# Side-chain substitutions at the interface of a minibinder and a YtzH-like protein

The target is a YtzH-like protein from Bacillaceae.

Target sequence: MPLDYQNQVTLLKDLLSEHQTECCGTAAECEQIERLIKSLMVNANVNDHVKNVLMNIYDYSQSSKNASELNSHISSQQENLTHWIQEIDSFS

Starting binder sequence: DLLERYREVFEWAEEIFRRITEDEDEESREAKSFFASARSEAQHADSPREARSAARRAALVIVTHHLEGPEEFSEEVNEALDEWQELQ

In silico complex, binder last:
Amino acid sequence: MPLDYQNQVTLLKDLLSEHQTECCGTAAECEQIERLIKSLMVNANVNDHVKNVLMNIYDYSQSSKNASELNSHISSQQENLTHWIQEIDSFS
Amino acid sequence: DLLERYREVFEWAEEIFRRITEDEDEESREAKSFFASARSEAQHADSPREARSAARRAALVIVTHHLEGPEEFSEEVNEALDEWQELQ
């Protein structure tokens, strides 16, 4: 049985929710977010609307990973994180 | 008891992870390093949130690495992730 994309989405939402709530993370987490998003983007079962949200989250991960102060960047993105999580929930 | 539940999810992930890290390529070395960090975090967790963070990091390694692995392994990963969702 193939790996369920909904479980992958759940892991992503959980990680983003932690960033939104705690305003802290690591560059390694951002790299794993990027790997997860790349996997979801090529999965034919993933809704196109979700893929559009994933593109925004990918950009967020890139920006966070390259930021001079990662936790401050995450804190500045709290509204976006909230919106992205809500958008994923509405299409999932 | 939530702390113990998340530790159980981590132990499940660890068993699955051990099966998939037999290779010595660069991806396997990266996964081993990330998992070692998650193991240390789980061993020092004093709260359900800390234990959940360790379990999540271990599950991320399994999911991202497994997408290139054998099909029978996918069933075990899906089961671990389902238990993870039930802990929410």
């Amino acid at each position: 049985m193939p790996l369920d994309y909904q479980n992958q989405v759940t892991l992503l939402k959980d990680l983003l929710s932690e960033h939104q709530t705690e305003c802290c993370g690591t560059a390694a987490e951002c790299e794993q977010i990027e790997r997860l998003i790349k996997s979801l983007m090529v999965n034919a079962n993933v809704n196109d609307h979700v893929k559009n949200v994933l593109m925004n989250i990918y950009d967020y991960s890139q920006s966070s990973k390259n930021a001079s102060e990662l936790n401050s960047h995450i804190s500045s993105q709290q509204e976006n994180l909230t919106h992205w999580i809500q958008e994923i929930d509405s299409f999932s | 008891d939530l702390l113990e539940r998340y530790r159980e999810v981590f132990e499940w992930a660890e068993e699955i992870f051990r099966r998939i890290t037999e290779d010595e390529d660069e991806e396997s070395r990266e996964a081993k390093s990330f998992f070692a960090s998650a193991r240390s975090e789980a061993q020092h967790a004093d709260s359900p949130r800390e234990a959940r963070s360790a379990a999540r990091r271990a599950a991320l390694v399994i999911v991202t690495h497994h997408l290139e692995g054998p099909e029978e392994f996918s069933e075990e990963v899906n089961e671990a992730l389902d238990e993870w969702q039930e802990l929410q």

Nothing here has been measured: all structures and all effects on binding are computed predictions.

## Helices 3 and 4 of the binder

The first trial makes Thr64→Val + Ser74→Asn. In the binder, Thr64 on helix 3 rests against target Arg35, and Ser74 on helix 4 against target Pro2. The predicted effect on binding is favorable, and this variant becomes the working design. Val64 contacts target Gln32 as well as Arg35, while Asn74 meets target Pro2 and Leu3 and hydrogen-bonds to the Met1 backbone. Binder Gln85 also gains a hydrogen bond to target Asn7. Valine may suit the aliphatic stems of the long target side chains, but neither substitution can be credited separately.

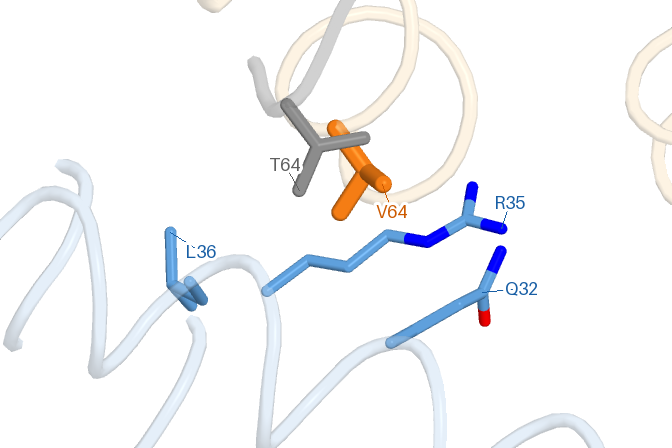
Thr64→Val, with the old side chain in gray, the new one in orange, and target Gln32, Arg35 and Leu36 in blue. Throughout, dashed lines are the polar contacts of just the one model drawn; only those that persist from model to model count as bonds in the text.

The second trial, Asn78→Ser, alters a helix 4 residue that hydrogen-bonds to the target backbone at Pro2 and Asp4 and lies against Leu3 and Asp4. This variant is predicted to bind far worse and is set aside. It cannot be placed reliably on the target, so its contacts are unknown. Serine is probably too short to replace an amide that can both donate and accept backbone hydrogen bonds.

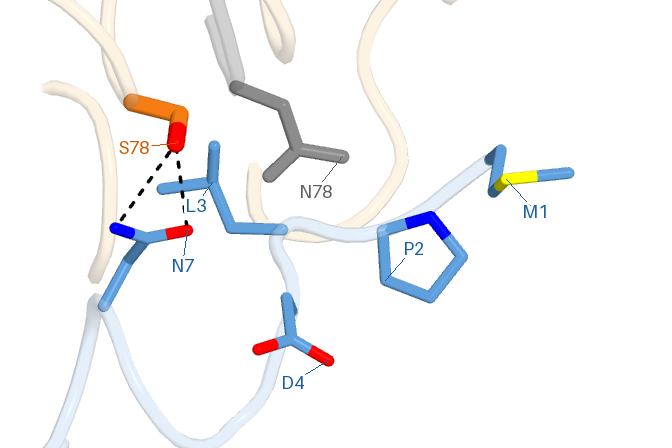
Asn78→Ser beside target Pro2, Leu3, Asp4 and Asn7.

In Arg52→His + Gln85→Glu, the original arginine on helix 3 forms a salt bridge with target Asp14, and the glutamine on helix 4 hydrogen-bonds to target Asn7 and touches Thr10. Following these substitutions, the binder is expected to bind much more weakly, and neither is kept. No dependable bound arrangement emerges. Both make the binder more negative opposite an acidic surface, so either could be responsible.

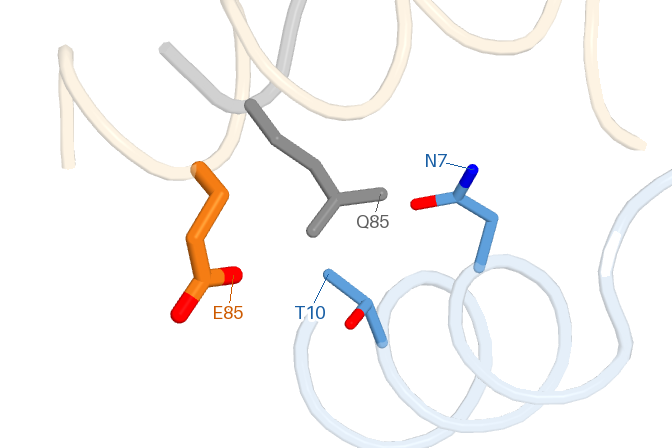
Gln85→Glu beside target Asn7 and Thr10.

Arg52→Tyr + Trp84→Arg replaces the same partner of target Asp14, along with a helix 4 tryptophan that covers target Thr10, Leu11 and Asp14. I would call the pair a heavy loss for predicted binding, and the working design stands. The geometry of the complex is again uncertain. Losing the salt bridge and losing the broad aromatic surface are both plausible causes.

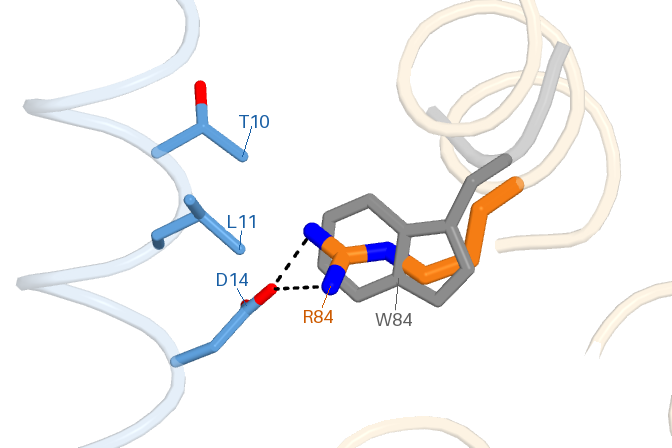
Trp84→Arg beside target Thr10, Leu11 and Asp14.

## Around target Leu3, Leu11 and Gln32

The fifth trial is Phe34→Leu + Asn74→Glu. Binder Phe34, on helix 2, sits against target Ala28 and Gln32, while Asn74 engages the target from Met1 to Leu3. The pair likely leaves modelled complex formation about the same, and is not adopted. Both new side chains only graze those partners, and binder Val63 loses contact with target Gln8 and Leu11. This suggests some tolerance at both substituted positions.

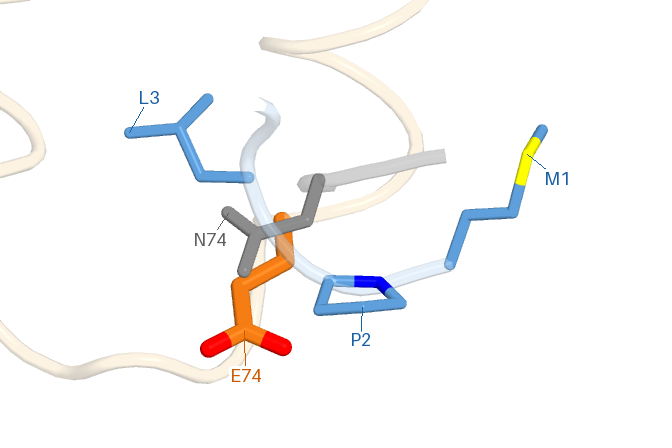
Asn74→Glu beside target Met1, Pro2 and Leu3.

Consider next Ala59→Leu, on helix 3, where the alanine contacts target Leu11. It improves predicted binding and enters the working design. Leu59 has no persistent contact with the target, however, so the contacts do not explain the gain. Better packing within the binder is one possibility.

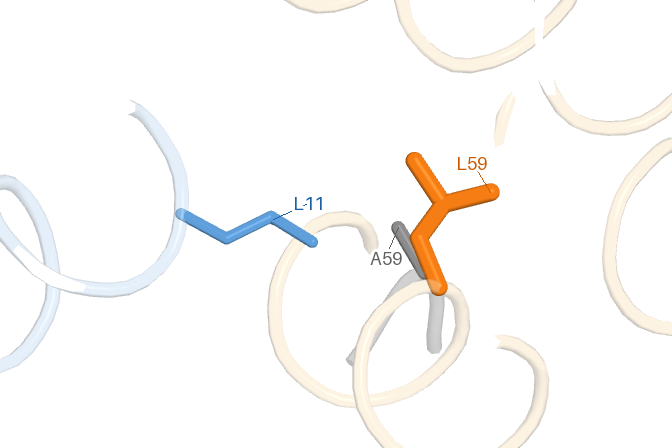
Ala59→Leu shown with target Leu11.

His66→Ala shortens a helix 3 residue that only brushes target Leu3. The computed effect on binding is favorable, and the substitution is carried forward. Alanine makes equally marginal contact with that leucine. Its strong preference for helical structure, or the removal of a bulky polar ring from the edge of the interface, may account for the benefit.

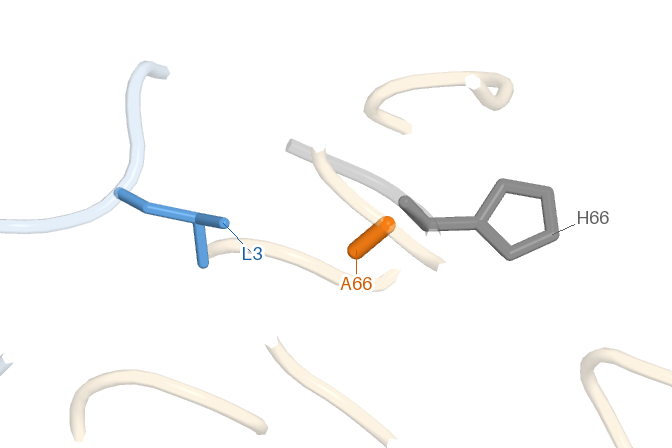
His66→Ala shown with target Leu3.

Val64→Trp enlarges the binder residue lying against target Gln32 and Arg35. For this variant, the modelled interface binds far worse, so valine stays. Tryptophan keeps the same partners, but contacts change elsewhere: binder Leu60 gains target Leu11 and Leu15, while binder Arg56 loses Leu11 and binder Trp84 loses target Thr10. The large ring may disturb the seating of the helices at a site better fitted to a compact side chain.

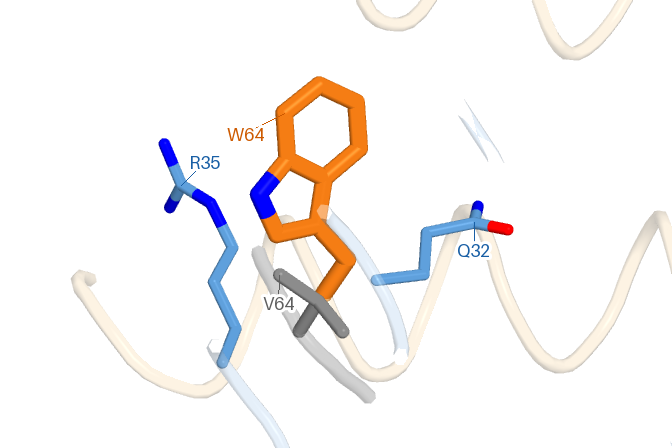
Val64→Trp beside target Gln32 and Arg35.

## The target's acidic patch and amino-terminal region

The ninth trial combines Glu22→Ala + Arg57→Gln. The binder's Glu22 lies in a loop without lasting target contact, whereas Arg57, on helix 3, forms salt bridges with target Glu18 and Glu29. Following the change, the binder is predicted to bind more strongly, and both substitutions are retained. Ala22 remains out of steady contact, and Gln57 hydrogen-bonds to target Glu29. Binder Glu71 and Glu75 lose their contacts with target Met1, as does binder Arg56 with target Leu11. These changes offer no clear explanation, although they show that a design can give up salt bridges and still improve.

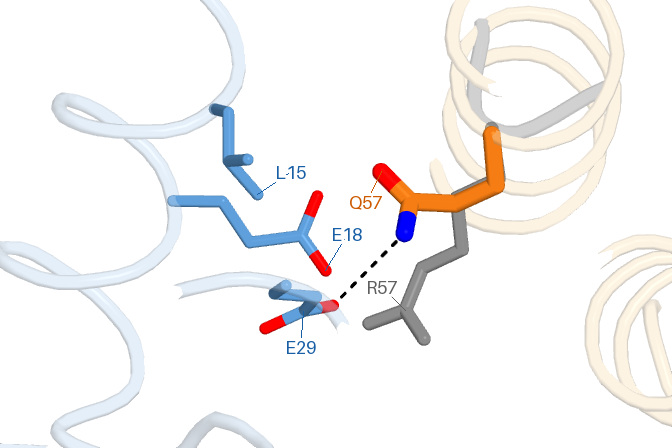
Arg57→Gln beside target Leu15, Glu18 and Glu29.

Ala66→Gln + Asn78→Gly changes both the alanine at the fringe of target Leu3 and the asparagine bonded to the target backbone at Pro2 and Asp4. I would count this as a loss for predicted binding, and it is discarded. Gln66 finds no stable partner, Gly78 scarcely reaches target Asn7, and the binder shifts on the target. Binder Glu30 loses its salt bridge to target Arg35, while binder Arg56 gains one to target Glu29. Removal of the amide is the likelier cause, given the result with serine, though Gln66 may contribute.

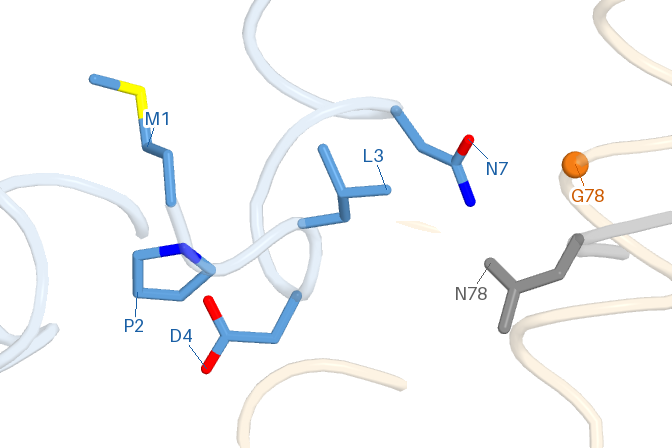
Asn78→Gly beside target Pro2, Leu3, Asp4 and Asn7.

Leu67→Met concerns a helix 3 residue in contact with target Leu36 and Ser39. In the prediction it likely disfavors complex formation, and leucine is kept. Methionine reaches the same residues, and binder Glu75 gains contact with target Met1. However, binder Gln57, Asn78 and Trp84 lose interactions with target Glu29, Asp4 and Thr10, respectively. A flexible, unbranched chain may position the helix less precisely than leucine does.

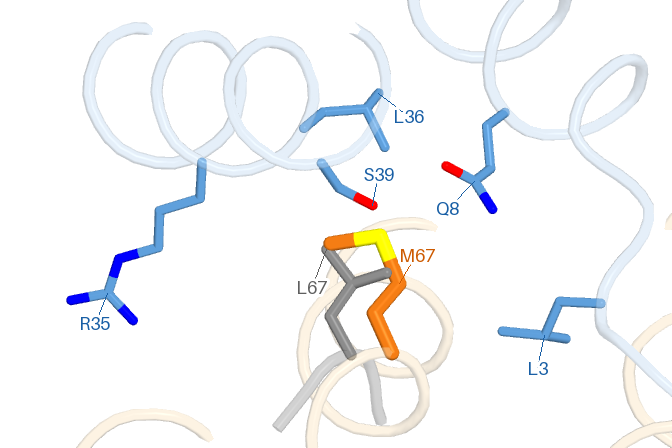
Leu67→Met among target Leu3, Gln8, Leu36 and Ser39.

The twelfth trial, Arg49→His + Gln57→Val, also falls on helix 3. Arg49 at this stage makes only glancing contact with target Glu18 and Glu22, and Gln57 hydrogen-bonds to target Glu29. The predicted effect on binding is strongly detrimental, leaving the working design unchanged. His49 hydrogen-bonds to target Glu18, but binder Ser53 loses its own bond to that residue. Val57 hardly meets target Glu29, and the salt bridge from binder Glu30 to target Arg35 disappears. Removing a positive charge while placing a nonpolar group near carboxylates plausibly suits this patch poorly.

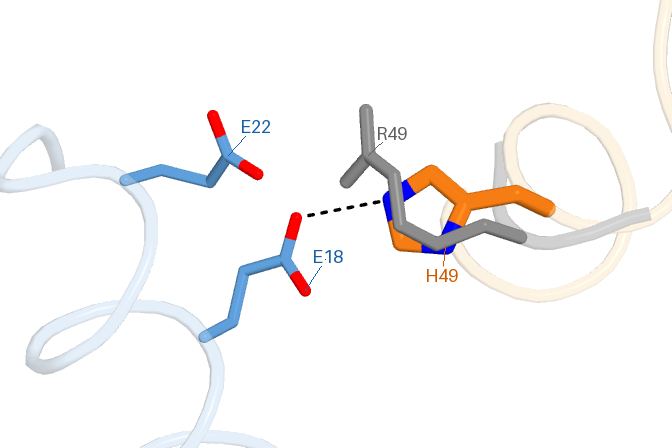
Arg49→His beside target Glu18 and Glu22.

Asn74→Asp puts a charge on the binder residue that hydrogen-bonds to the backbone of target Met1 and touches Leu3. The variant is computed to bind about as well as the working design, which keeps asparagine. Aspartate lies against target Pro2 and Leu3 without the hydrogen bond. Together with the earlier glutamate variant, this suggests that the bond contributes little.

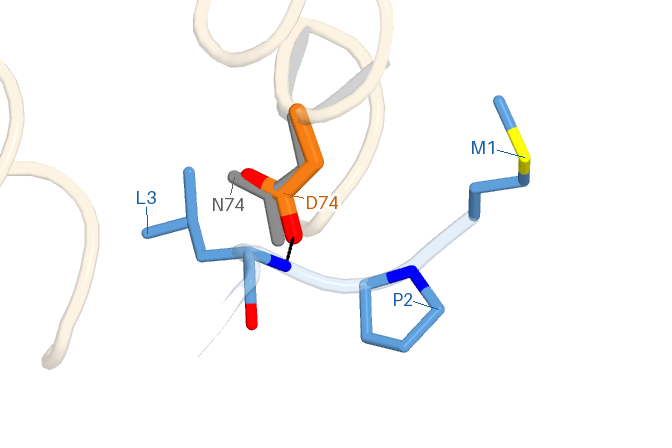
Asn74→Asp beside target Met1, Pro2 and Leu3.

## The target's leucine-rich face

Val63→Thr introduces a hydroxyl on helix 3, where valine contacts target Gln8 and Leu11. Following this substitution, the binder is expected to bind more strongly, and threonine joins the working design. Thr63 keeps the contact with target Leu11 and shows no hydrogen bond to the target. Binder Leu67 exchanges target Leu36 for Leu3, binder Val64 picks up Leu36, and binder Phe34 reaches target Glu29. Since threonine and valine are similar in size, the gain may come from a subtle resettling of the surrounding side chains.

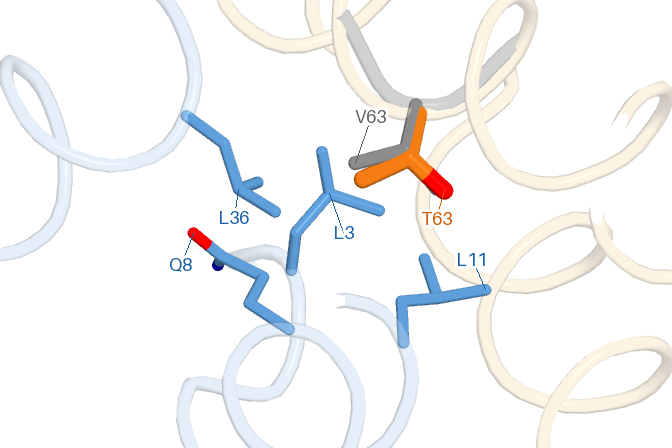
Val63→Thr among target Leu3, Gln8, Leu11 and Leu36.

Leu67→Phe replaces a binder leucine that now contacts target Leu3, Gln8 and Ser39. I would judge it a large loss for modelled binding, and it is not retained. Of those partners phenylalanine keeps only Leu3, and binder Phe34 moves from target Ala28 and Glu29 toward Glu31 and Arg35. Taken with the methionine result, this implies that the site depends on the shape of leucine as well as its hydrophobicity.

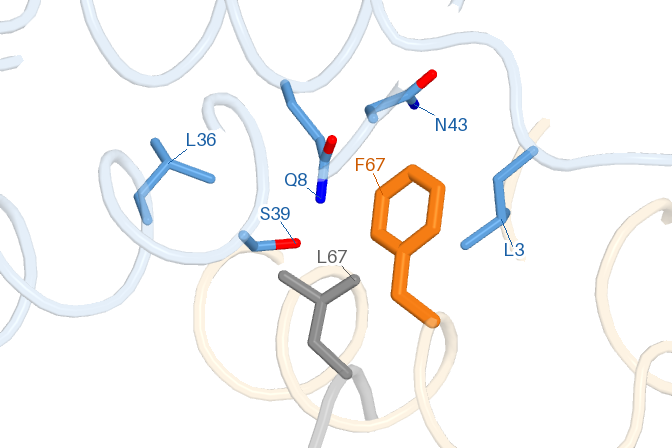
Leu67→Phe among target Leu3, Gln8, Leu36 and Ser39.

In Glu30→Leu + Leu81→Tyr, the original glutamate on helix 2 pairs with target Arg35, and the leucine on helix 4 lies against target Asn7 and Leu11. The combination is predicted to disfavor complex formation strongly, and is dropped. Leu30 has little contact with target Arg35, while Tyr81 keeps the former partners and adds packing and a hydrogen bond with target Thr10. The lost salt bridge, the bulk of tyrosine, or both may outweigh that addition.

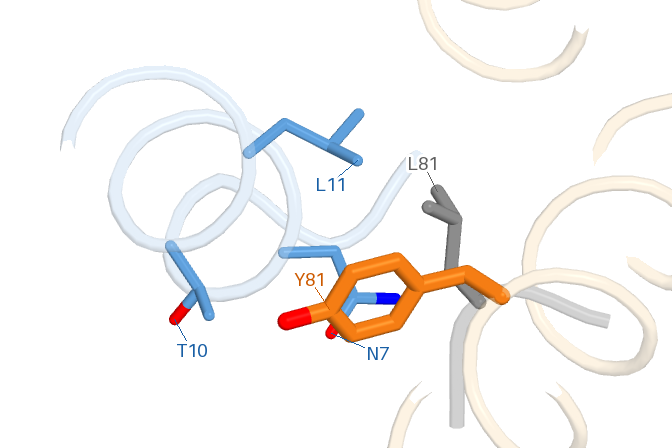
Leu81→Tyr beside target Asn7, Thr10 and Leu11.

Consider Leu59→Ile + Leu81→Ser, in which the first leucine only skims target Leu11 and the second contacts target Asn7 and Leu11. The pair leaves predicted binding essentially alone and is not taken up. Ser81 retains only target Asn7, while Ile59 now settles against target Leu11. One position may be compensating for the other, although neither substitution is tested alone.

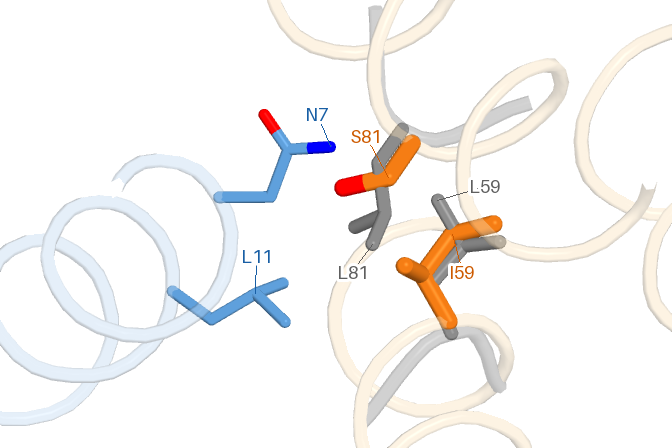
Leu59→Ile + Leu81→Ser beside target Asn7 and Leu11.

## The interface as a whole

The best design is the working design reached with Val63→Thr. It carries Glu22→Ala + Arg57→Gln + Ala59→Leu + Val63→Thr + Thr64→Val + His66→Ala + Ser74→Asn. It is predicted to bind far better than the starting binder, and its interface is modelled with confidence.

Final binder sequence: DLLERYREVFEWAEEIFRRITADEDEESREAKSFFASARSEAQHADSPREARSAARQALLVITVHALEGPEEFNEEVNEALDEWQELQ

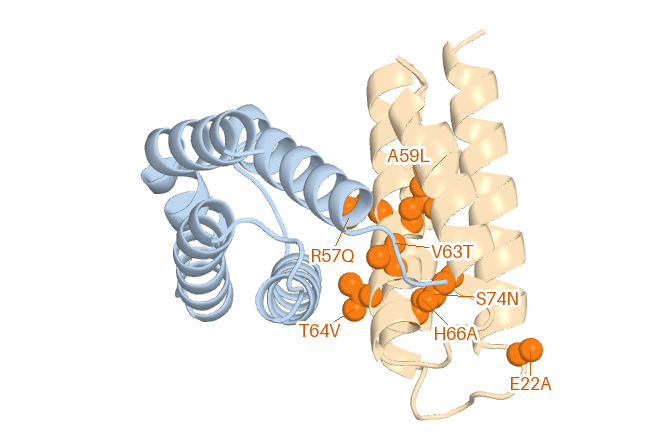
The final complex, with the target in pale blue, the binder in pale orange, and side chains that differ from the start as orange spheres.

The predictions favor a binder that holds the target's amino-terminal backbone with an amide and fits its leucines with side chains of moderate size. The clearest evidence, from single substitutions, supports binder Asn78 against target Pro2 to Asp4, Leu67 against target Leu3, Gln8 and Ser39, and a compact residue such as Val64 against target Gln32, Arg35 and Leu36. Single substitutions also favor binder Thr63, beside target Leu11, and binder Leu59 and Ala66, which have little direct contact.

Around this center, the predictions favor complementary charges and hydrogen bonds, although the evidence comes from paired substitutions or from modelled contacts alone. Binder Arg49, Arg52 and Arg56 meet the acidic stretch formed by target Asp14, Glu18 and Glu22, with the neutral polar Ser53 and Gln57 bonding to target Glu18 and Glu29. Binder Glu30 and Glu68 pair with target Arg35. On helix 4, the ring of Trp84 covers target Thr10, Leu11 and Asp14, and Gln85 bonds to target Asn7 and Thr10. Binder position 74 appears tolerant of several polar residues.

The changes to avoid in the binder, on these predictions, are shortening Asn78, placing a large aromatic ring at 64 or 67, and exchanging Leu67 for methionine. Combinations that remove Glu30, Arg52 or Trp84, or that replace Arg49 while making position 57 nonpolar, are also disfavored, even when a new hydrogen bond appears in return.